# Design review: a minibinder for a DUF6934 family protein

Target, a DUF6934 family protein from Sphingobacteriaceae: MNNEGYDKVRSSRTATIEYKFTSIGKKGEIEKIIEYKEYSPDLPNIYNLGFGQLKEDGLSIDDTIRSDNGDMEKVLSTVAHTIYDFTTLYSDRIVYLRGSCPVRTRIYQIAINKHYDEIIKDYDVHGHIYIPKSENSELVSYNELFQKNKNYYGFLLVRR

Starting binder, 72 residues: MLINFDVDSPDEDFARRIVRELQRAIDEARRRGLSDAERRRVLRRVVARLRREIERHRRRGGGGRMNLRLID

The two are predicted to dock like this:
Amino acid sequence: MNNEGYDKVRSSRTATIEYKFTSIGKKGEIEKIIEYKEYSPDLPNIYNLGFGQLKEDGLSIDDTIRSDNGDMEKVLSTVAHTIYDFTTLYSDRIVYLRGSCPVRTRIYQIAINKHYDEIIKDYDVHGHIYIPKSENSELVSYNELFQKNKNYYGFLLVRR
Amino acid sequence: MLINFDVDSPDEDFARRIVRELQRAIDEARRRGLSDAERRRVLRRVVARLRREIERHRRRGGGGRMNLRLID
Repeated sequence: MNNEGYDKVRSSRTATIEYKFTSIGKKGEIEKIIEYKEYSPDLPNIYNLGFGQLKEDGLSIDDTIRSDNGDMEKVLSTVAHTIYDFTTLYSDRIVYLRGSCPVRTRIYQIAINKHYDEIIKDYDVHGHIYIPKSENSELVSYNELFQKNKNYYGFLLVRR
Repeated sequence: MLINFDVDSPDEDFARRIVRELQRAIDEARRRGLSDAERRRVLRRVVARLRREIERHRRRGGGGRMNLRLID
């Protein structure tokens, strides 16, 4: 919580809220976007946190590892600041957090583990278990209270 | 530091330009190595200028509502 984040511009449009900032590091200056977007019209209180940079088409987020600028702590602090800002503005909204790939999701889990005692002062933390349907298994999808020694598909942060 | 820009406008190009101008100003203040106090002063002036541009856009028949402010 005391870690410095980047200066940023918050904007709201349609069903999304965006935070834009410039990451500074070994690859130079990279424009980054954190986007809060309704998870589903049927679940209006749950908002997906998307993170990456704007693709050349101007419409989608690129959250690949190639945009890593060596500033991961400052970036994660910026993400944490936006979660706090967003849930302060909209205290009834639940933040759903998942990476574009297992590596990105593991980064979030490590950050949650590291800052767990501070996070639970303001949030209930849940882990999302998801195993898609296959030829040999049915879909498994449920949420449980977060456990540090367990791998999750995603995370829910619920402001108390 | 956080700058807030609320947009309910059909003019997407204008809105994107305002955000680009804000981000450009943040980046320029950082590149100049300005102190926190100096950055806040510069960005306050940029926000004031952009508020006037928003008002001119509204007067010219630009649709919707746009609200811009610096968050303390």

The binder's first strand pairs with the target backbone at Lys8, Arg10 and Ser12. Its first helix lies across target Val9, Phe21, Thr22 and Ile24, and salt bridges reach target Asp7, Arg13 and Glu29. All structures and binding effects here are computed, not measured, and may be mistaken. Each mutant is made from, and compared with, the baseline, meaning the best design so far.

## The paired strand and the helix face

The binder with Ile3 to Tyr and Gln23 to Glu should bind less avidly than the baseline. Binder Ile3 pairs with the target strand, while Gln23 touches target Phe21 and Thr22. The mutant cannot be placed reliably, and neither change can be singled out.

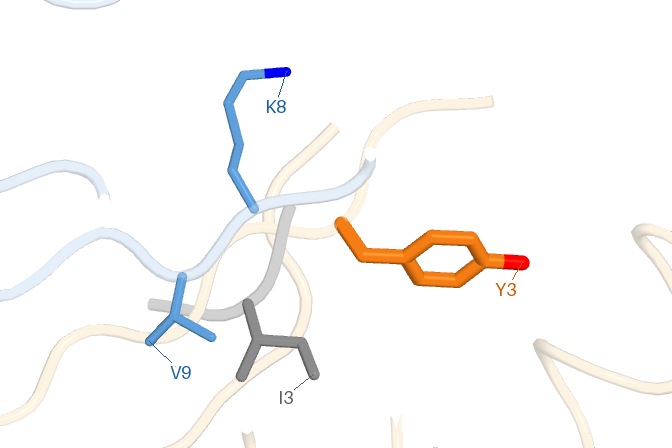
Ile3 to Tyr, overlaid on the baseline pose near target Lys8 and Val9, with the old side chain gray, the new one orange and target residues blue. Dashes in these pictures mark polar contacts in a single prediction; the text goes by what most predictions agree on, which may be fewer bonds.

The variant with Ala15 to Leu and Leu22 to Asn is a weaker predicted binder. In the baseline, Ala15 grazes target Arg13 and Leu22 rests against target Val9. No dependable pose emerges; a polar amide may suit that valine poorly, though either change could be responsible.

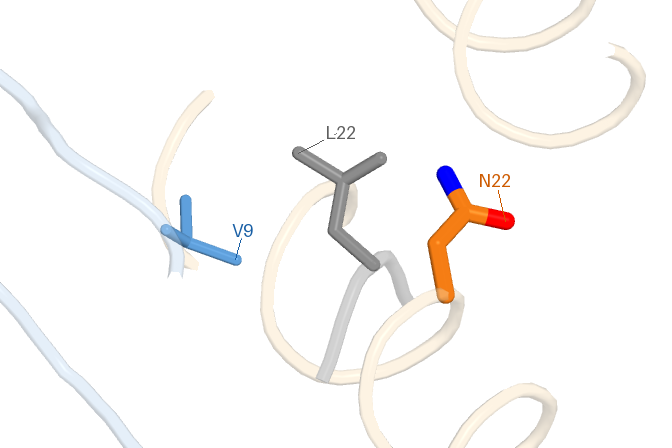
Leu22 to Asn, overlaid on the baseline pose beside target Val9.

With Leu22 to Trp alone, the modelled binder appears to bind less tightly. Its position is again uncertain. Tryptophan is hydrophobic, but may be too bulky for the space leucine fills against target Val9.

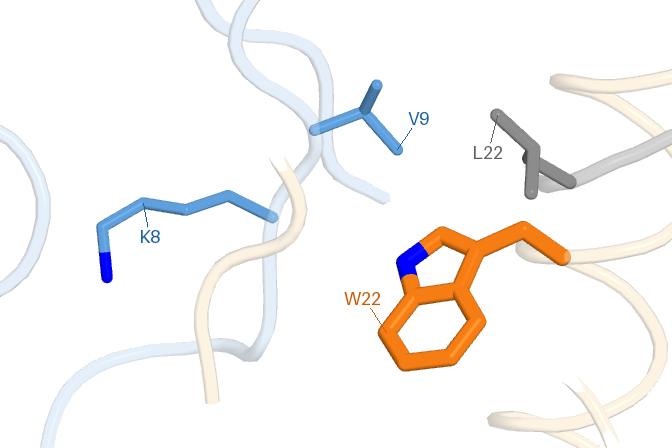
Leu22 to Trp, with target Lys8 and Val9.

## A loop away from the site

With Gly64 to Pro in place, the target is predicted to be engaged about as well as by the baseline. Neither residue keeps contact with the target. Binder Arg16 now meets target Leu59 to no evident benefit, and the change is not kept.

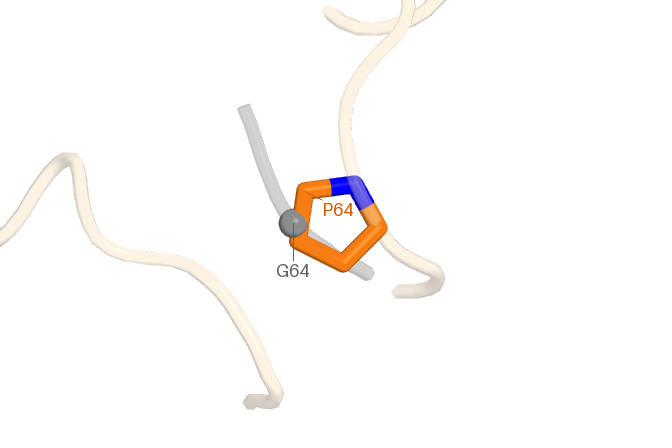
Gly64 to Pro, with no target residue near enough to show.

## Around target Thr22 and along the strand

For Asp27 to Arg, computed binding is roughly steady. The aspartate hydrogen-bonds to target Thr22 but sits near the like charge of target Glu29; arginine forms salt bridges with target Glu29 and Glu31. Binder Arg30, however, loses its own bridge, and binder Gln23 lets go of target Phe21 and Thr22. Gains and losses may cancel, and the baseline stands.

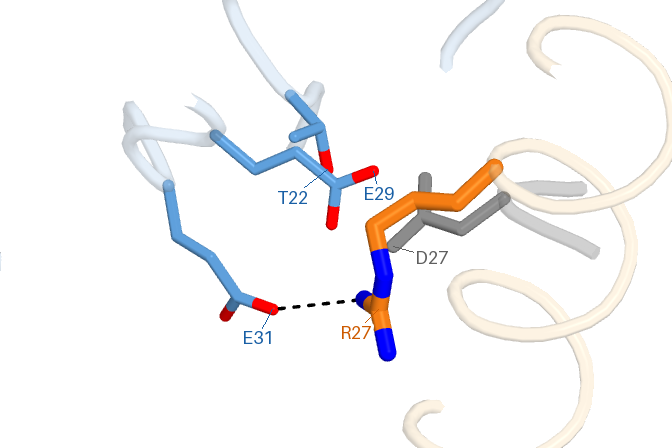
Asp27 to Arg, with target Thr22, Glu29 and Glu31.

The variant with Phe5 to Ser and Asp27 to Ala is expected to lose affinity. Binder Phe5 pairs through its backbone with target Arg10 and Ser12. Serine may support that strand less well, and alanine cannot make a side-chain hydrogen bond to target Thr22, but there is no reliable pose to check either idea against.

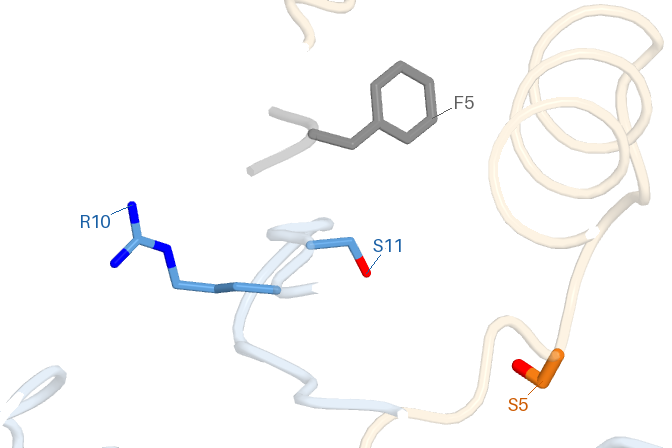
Phe5 to Ser, overlaid on the baseline pose near target Arg10 and Ser11.

The binder with Gln23 to Met is predicted to bind far more avidly. Glutamine touches target Phe21 and hydrogen-bonds to Thr22; methionine gives up that bond and nestles among target Val9, Lys20, Phe21 and Glu31. Its flexible, nonpolar chain probably suits a patch formed by hydrophobic groups and the carbon stems of charged residues. This mutant becomes the baseline.

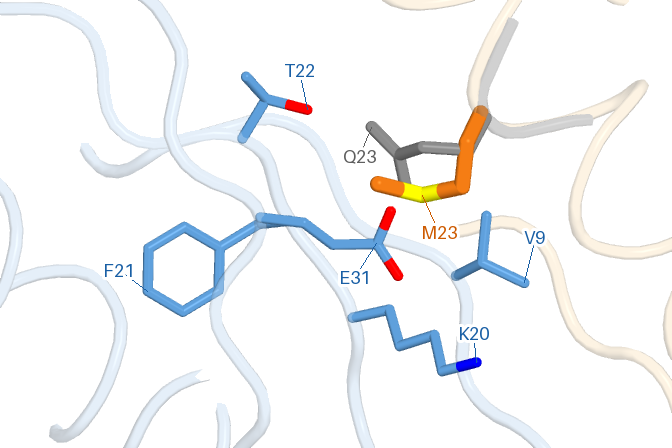
Gln23 to Met, with target Val9, Lys20, Phe21, Thr22 and Glu31.

## Both sides of the target strand

The Leu2 to Lys variant is modelled as a weaker binder than the baseline. Leucine lies against target Lys8, Arg10 and Tyr19. Lysine gains a salt bridge to target Asp85 but leaves Tyr19 and brings positive charge near Arg10, which loses its hydrogen bond with binder Asn4. These costs seem to outweigh even an added bridge from binder Asp6 to target Arg10.

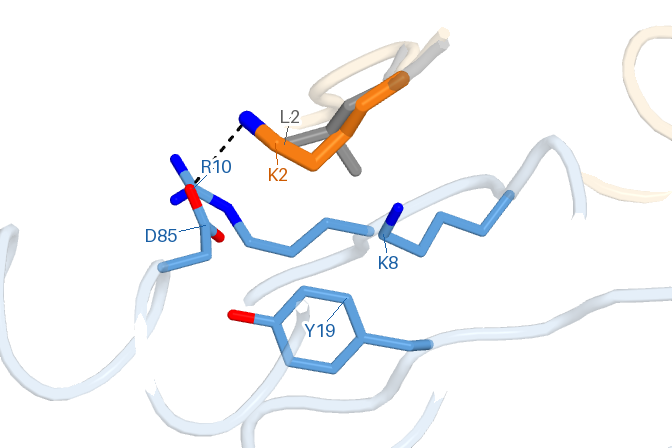
Leu2 to Lys, with target Lys8, Arg10, Tyr19 and Asp85.

With Phe5 to Leu and Ile26 to Met, the binder appears in prediction to bind more tightly. Leu5 keeps the backbone pairing, while Met26 extends isoleucine's contact with target Asp7 to Lys8 and Val9. Binder Val7 and Glu12 settle against target Arg13, although binder Asp6 loses its hydrogen bond to target Ser12. Broader packing may explain the gain, but neither change is tested alone. Both join the baseline.

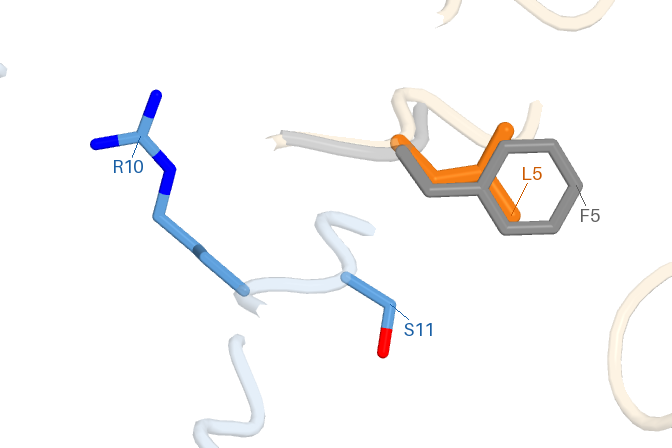
Phe5 to Leu, with target Arg10 and Ser11.

With Leu2 to Tyr and Arg31 to Leu in place, the target is expected to be engaged far worse. No trustworthy pose results. Tyrosine may crowd the space by target Tyr19, and leucine cannot replace the arginine's salt bridge to target Glu29.

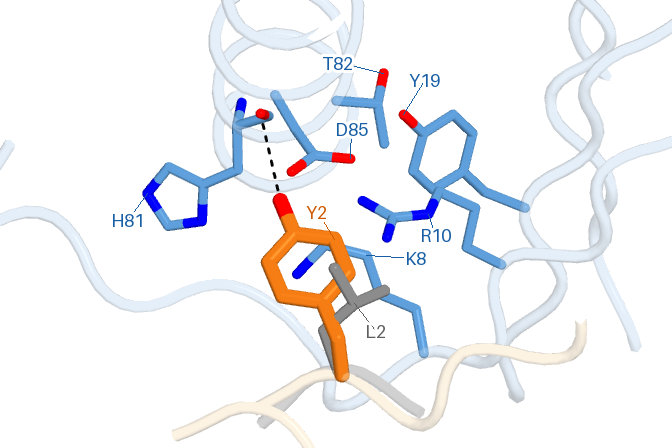
Leu2 to Tyr, with target Lys8, Arg10, Tyr19, His81, Thr82 and Asp85.

## The patch at target Phe21 and its outskirts

For Val7 to Gln with Met23 to Leu, predicted binding is much lower. Both positions keep their partners, but the binder shifts: its Asp27 leaves target Thr22, and its Glu12 no longer lies against target Arg13. Branched leucine may fit the patch differently, or glutamine may unsettle the strand.

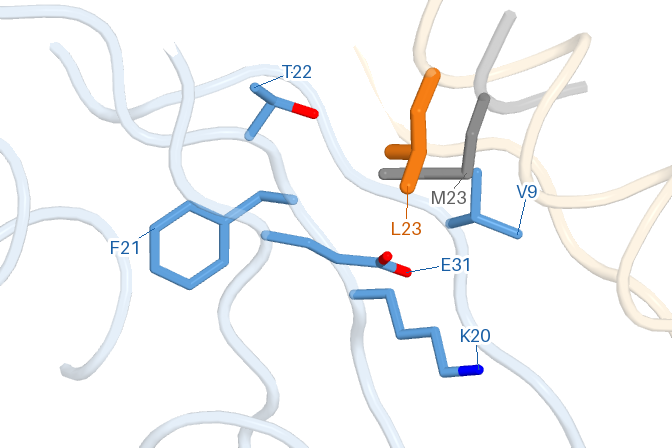
Met23 to Leu, with target Val9, Lys20, Phe21, Thr22 and Glu31.

The variant with Met23 to Asp and Arg39 to Tyr is predicted to lose much of its affinity. It has no well-defined placement. Plausible causes are a short, charged side chain facing target Val9, Phe21 and Glu31, and the loss of binder Arg39's salt bridge to target Asp7.

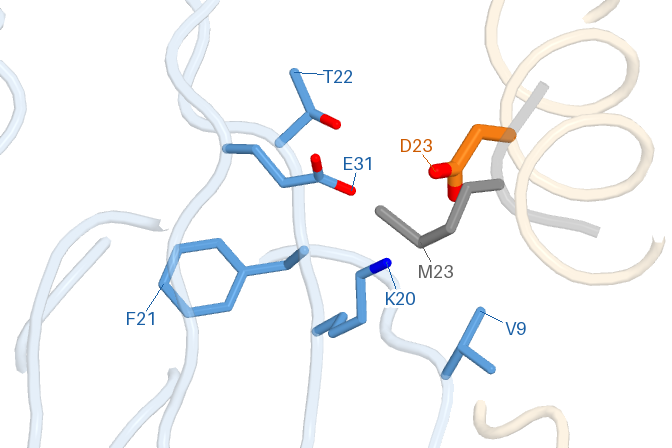
Met23 to Asp, with target Val9, Lys20, Phe21, Thr22 and Glu31.

## Strand side chains and the charged rim

The binder with Leu2 to Met is expected to bind about as avidly as the baseline. Methionine preserves the contacts with target Lys8, Arg10 and Tyr19 and also reaches Asp85. Similar nonpolar character probably makes it an even trade, and leucine stays.

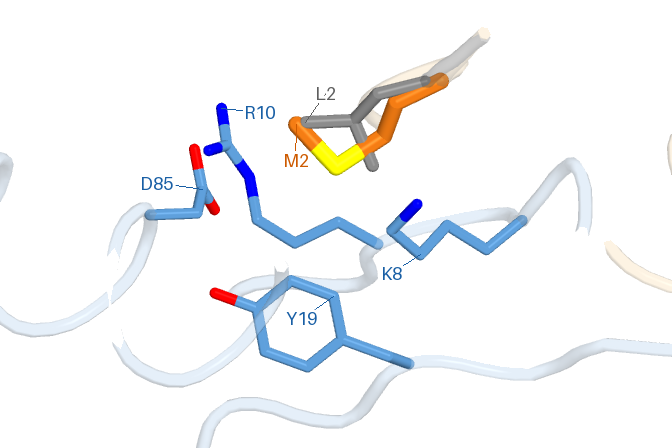
Leu2 to Met, with target Lys8, Arg10, Tyr19 and Asp85.

The Asn4 to Val variant is computed to be a weaker binder. In the baseline, asparagine hydrogen-bonds to target Arg10 and Ser12. Valine merely touches Arg10, and binder Val7 loses contact with target Arg13. The polar bonds seem to matter more than valine's preference for strands.

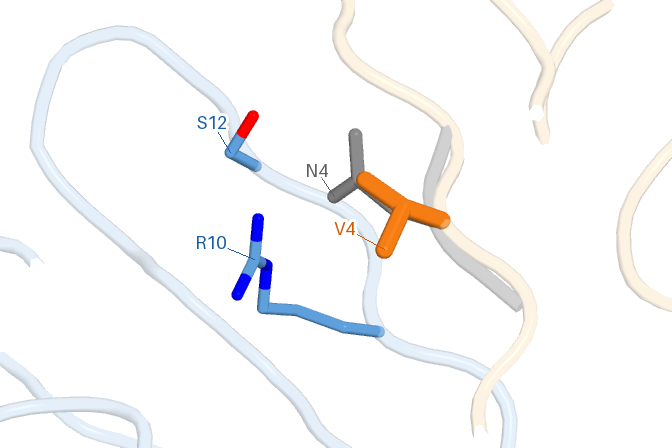
Asn4 to Val, with target Arg10 and Ser12.

With Leu2 to Phe and Glu12 to Asp, the modelled binder appears to bind far less tightly. Phenylalanine trades target Tyr19 for Asp85, while the shorter aspartate keeps the salt bridge to target Arg13 but no longer lies along it. Either loss could contribute.

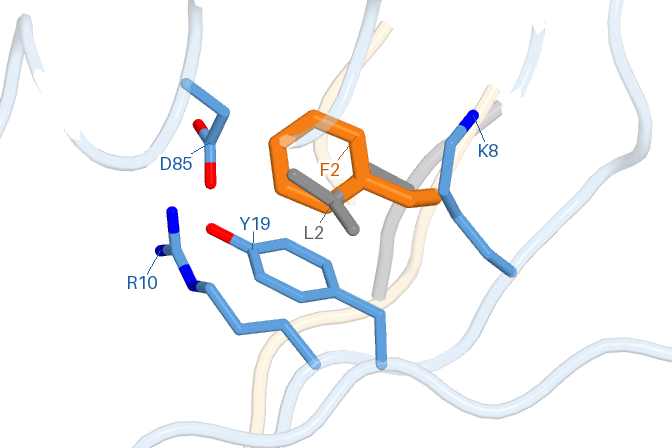
Leu2 to Phe, with target Lys8, Arg10, Tyr19 and Asp85.

With Ile3 to Leu and Arg30 to Tyr in place, predicted engagement of the target is far worse. Leu3 retains the backbone pairing and adds contact with target Val9. Tyr30 still touches target Ile24 but cannot bridge to Glu29, and binder Val7 and Glu12 lose their packing against target Arg13. The missing charge pair or a subtly altered strand may be responsible.

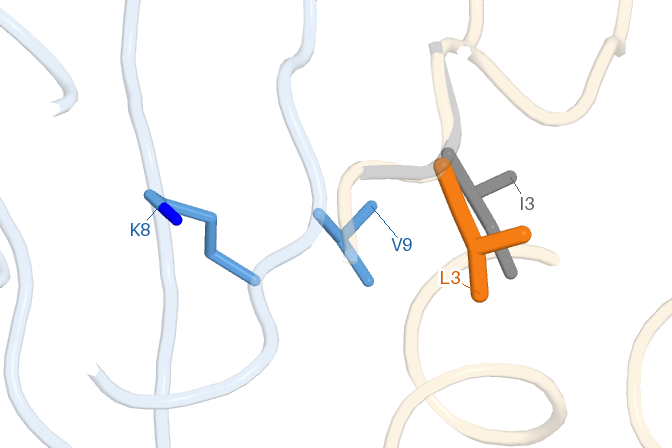
Ile3 to Leu, with target Lys8 and Val9.

## The whole interface

The best design carries Phe5 to Leu, Gln23 to Met and Ile26 to Met, and is predicted to bind far better than the starting binder.

Its sequence: MLINLDVDSPDEDFARRIVRELMRAMDEARRRGLSDAERRRVLRRVVARLRREIERHRRRGGGGRMNLRLID

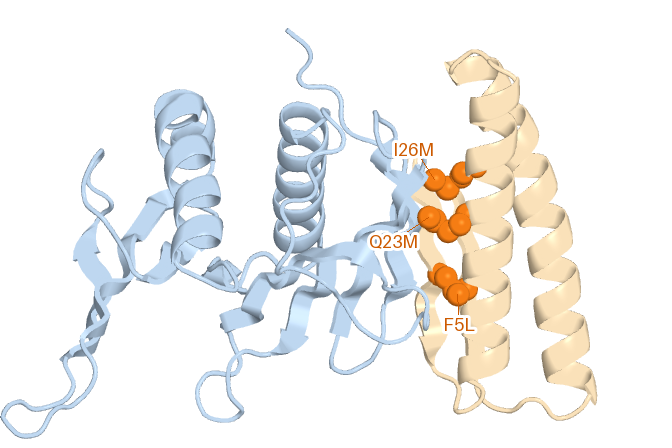
The final complex, with the target pale blue, the binder pale orange and the side chains changed from the start as orange spheres.

The predictions favor a binder strand paired with target Lys8, Arg10 and Ser12, beside a helix that covers target Val9 and Phe21 with nonpolar side chains. Methionine at binder position 23 is the clearest single gain, while Leu5 and Met26 are supported only as a pair. Binder position 22 suits leucine, position 2 takes leucine or methionine against target Tyr19, and position 4 prefers hydrogen-bonding asparagine to valine.

Single changes argue against Lys2, Val4 and Trp22 in the binder, and extra salt bridges from positions 2 or 27 bring no predicted gain. Paired changes advise, less firmly, against aromatic rings at position 2 and against leucine or acidic residues at 23. With the same caution, the predictions favor keeping the binder's Ile3, Val7 and charged rim: Glu12 for target Arg13, Arg30 and Arg31 for target Glu29, and Arg39 for target Asp7.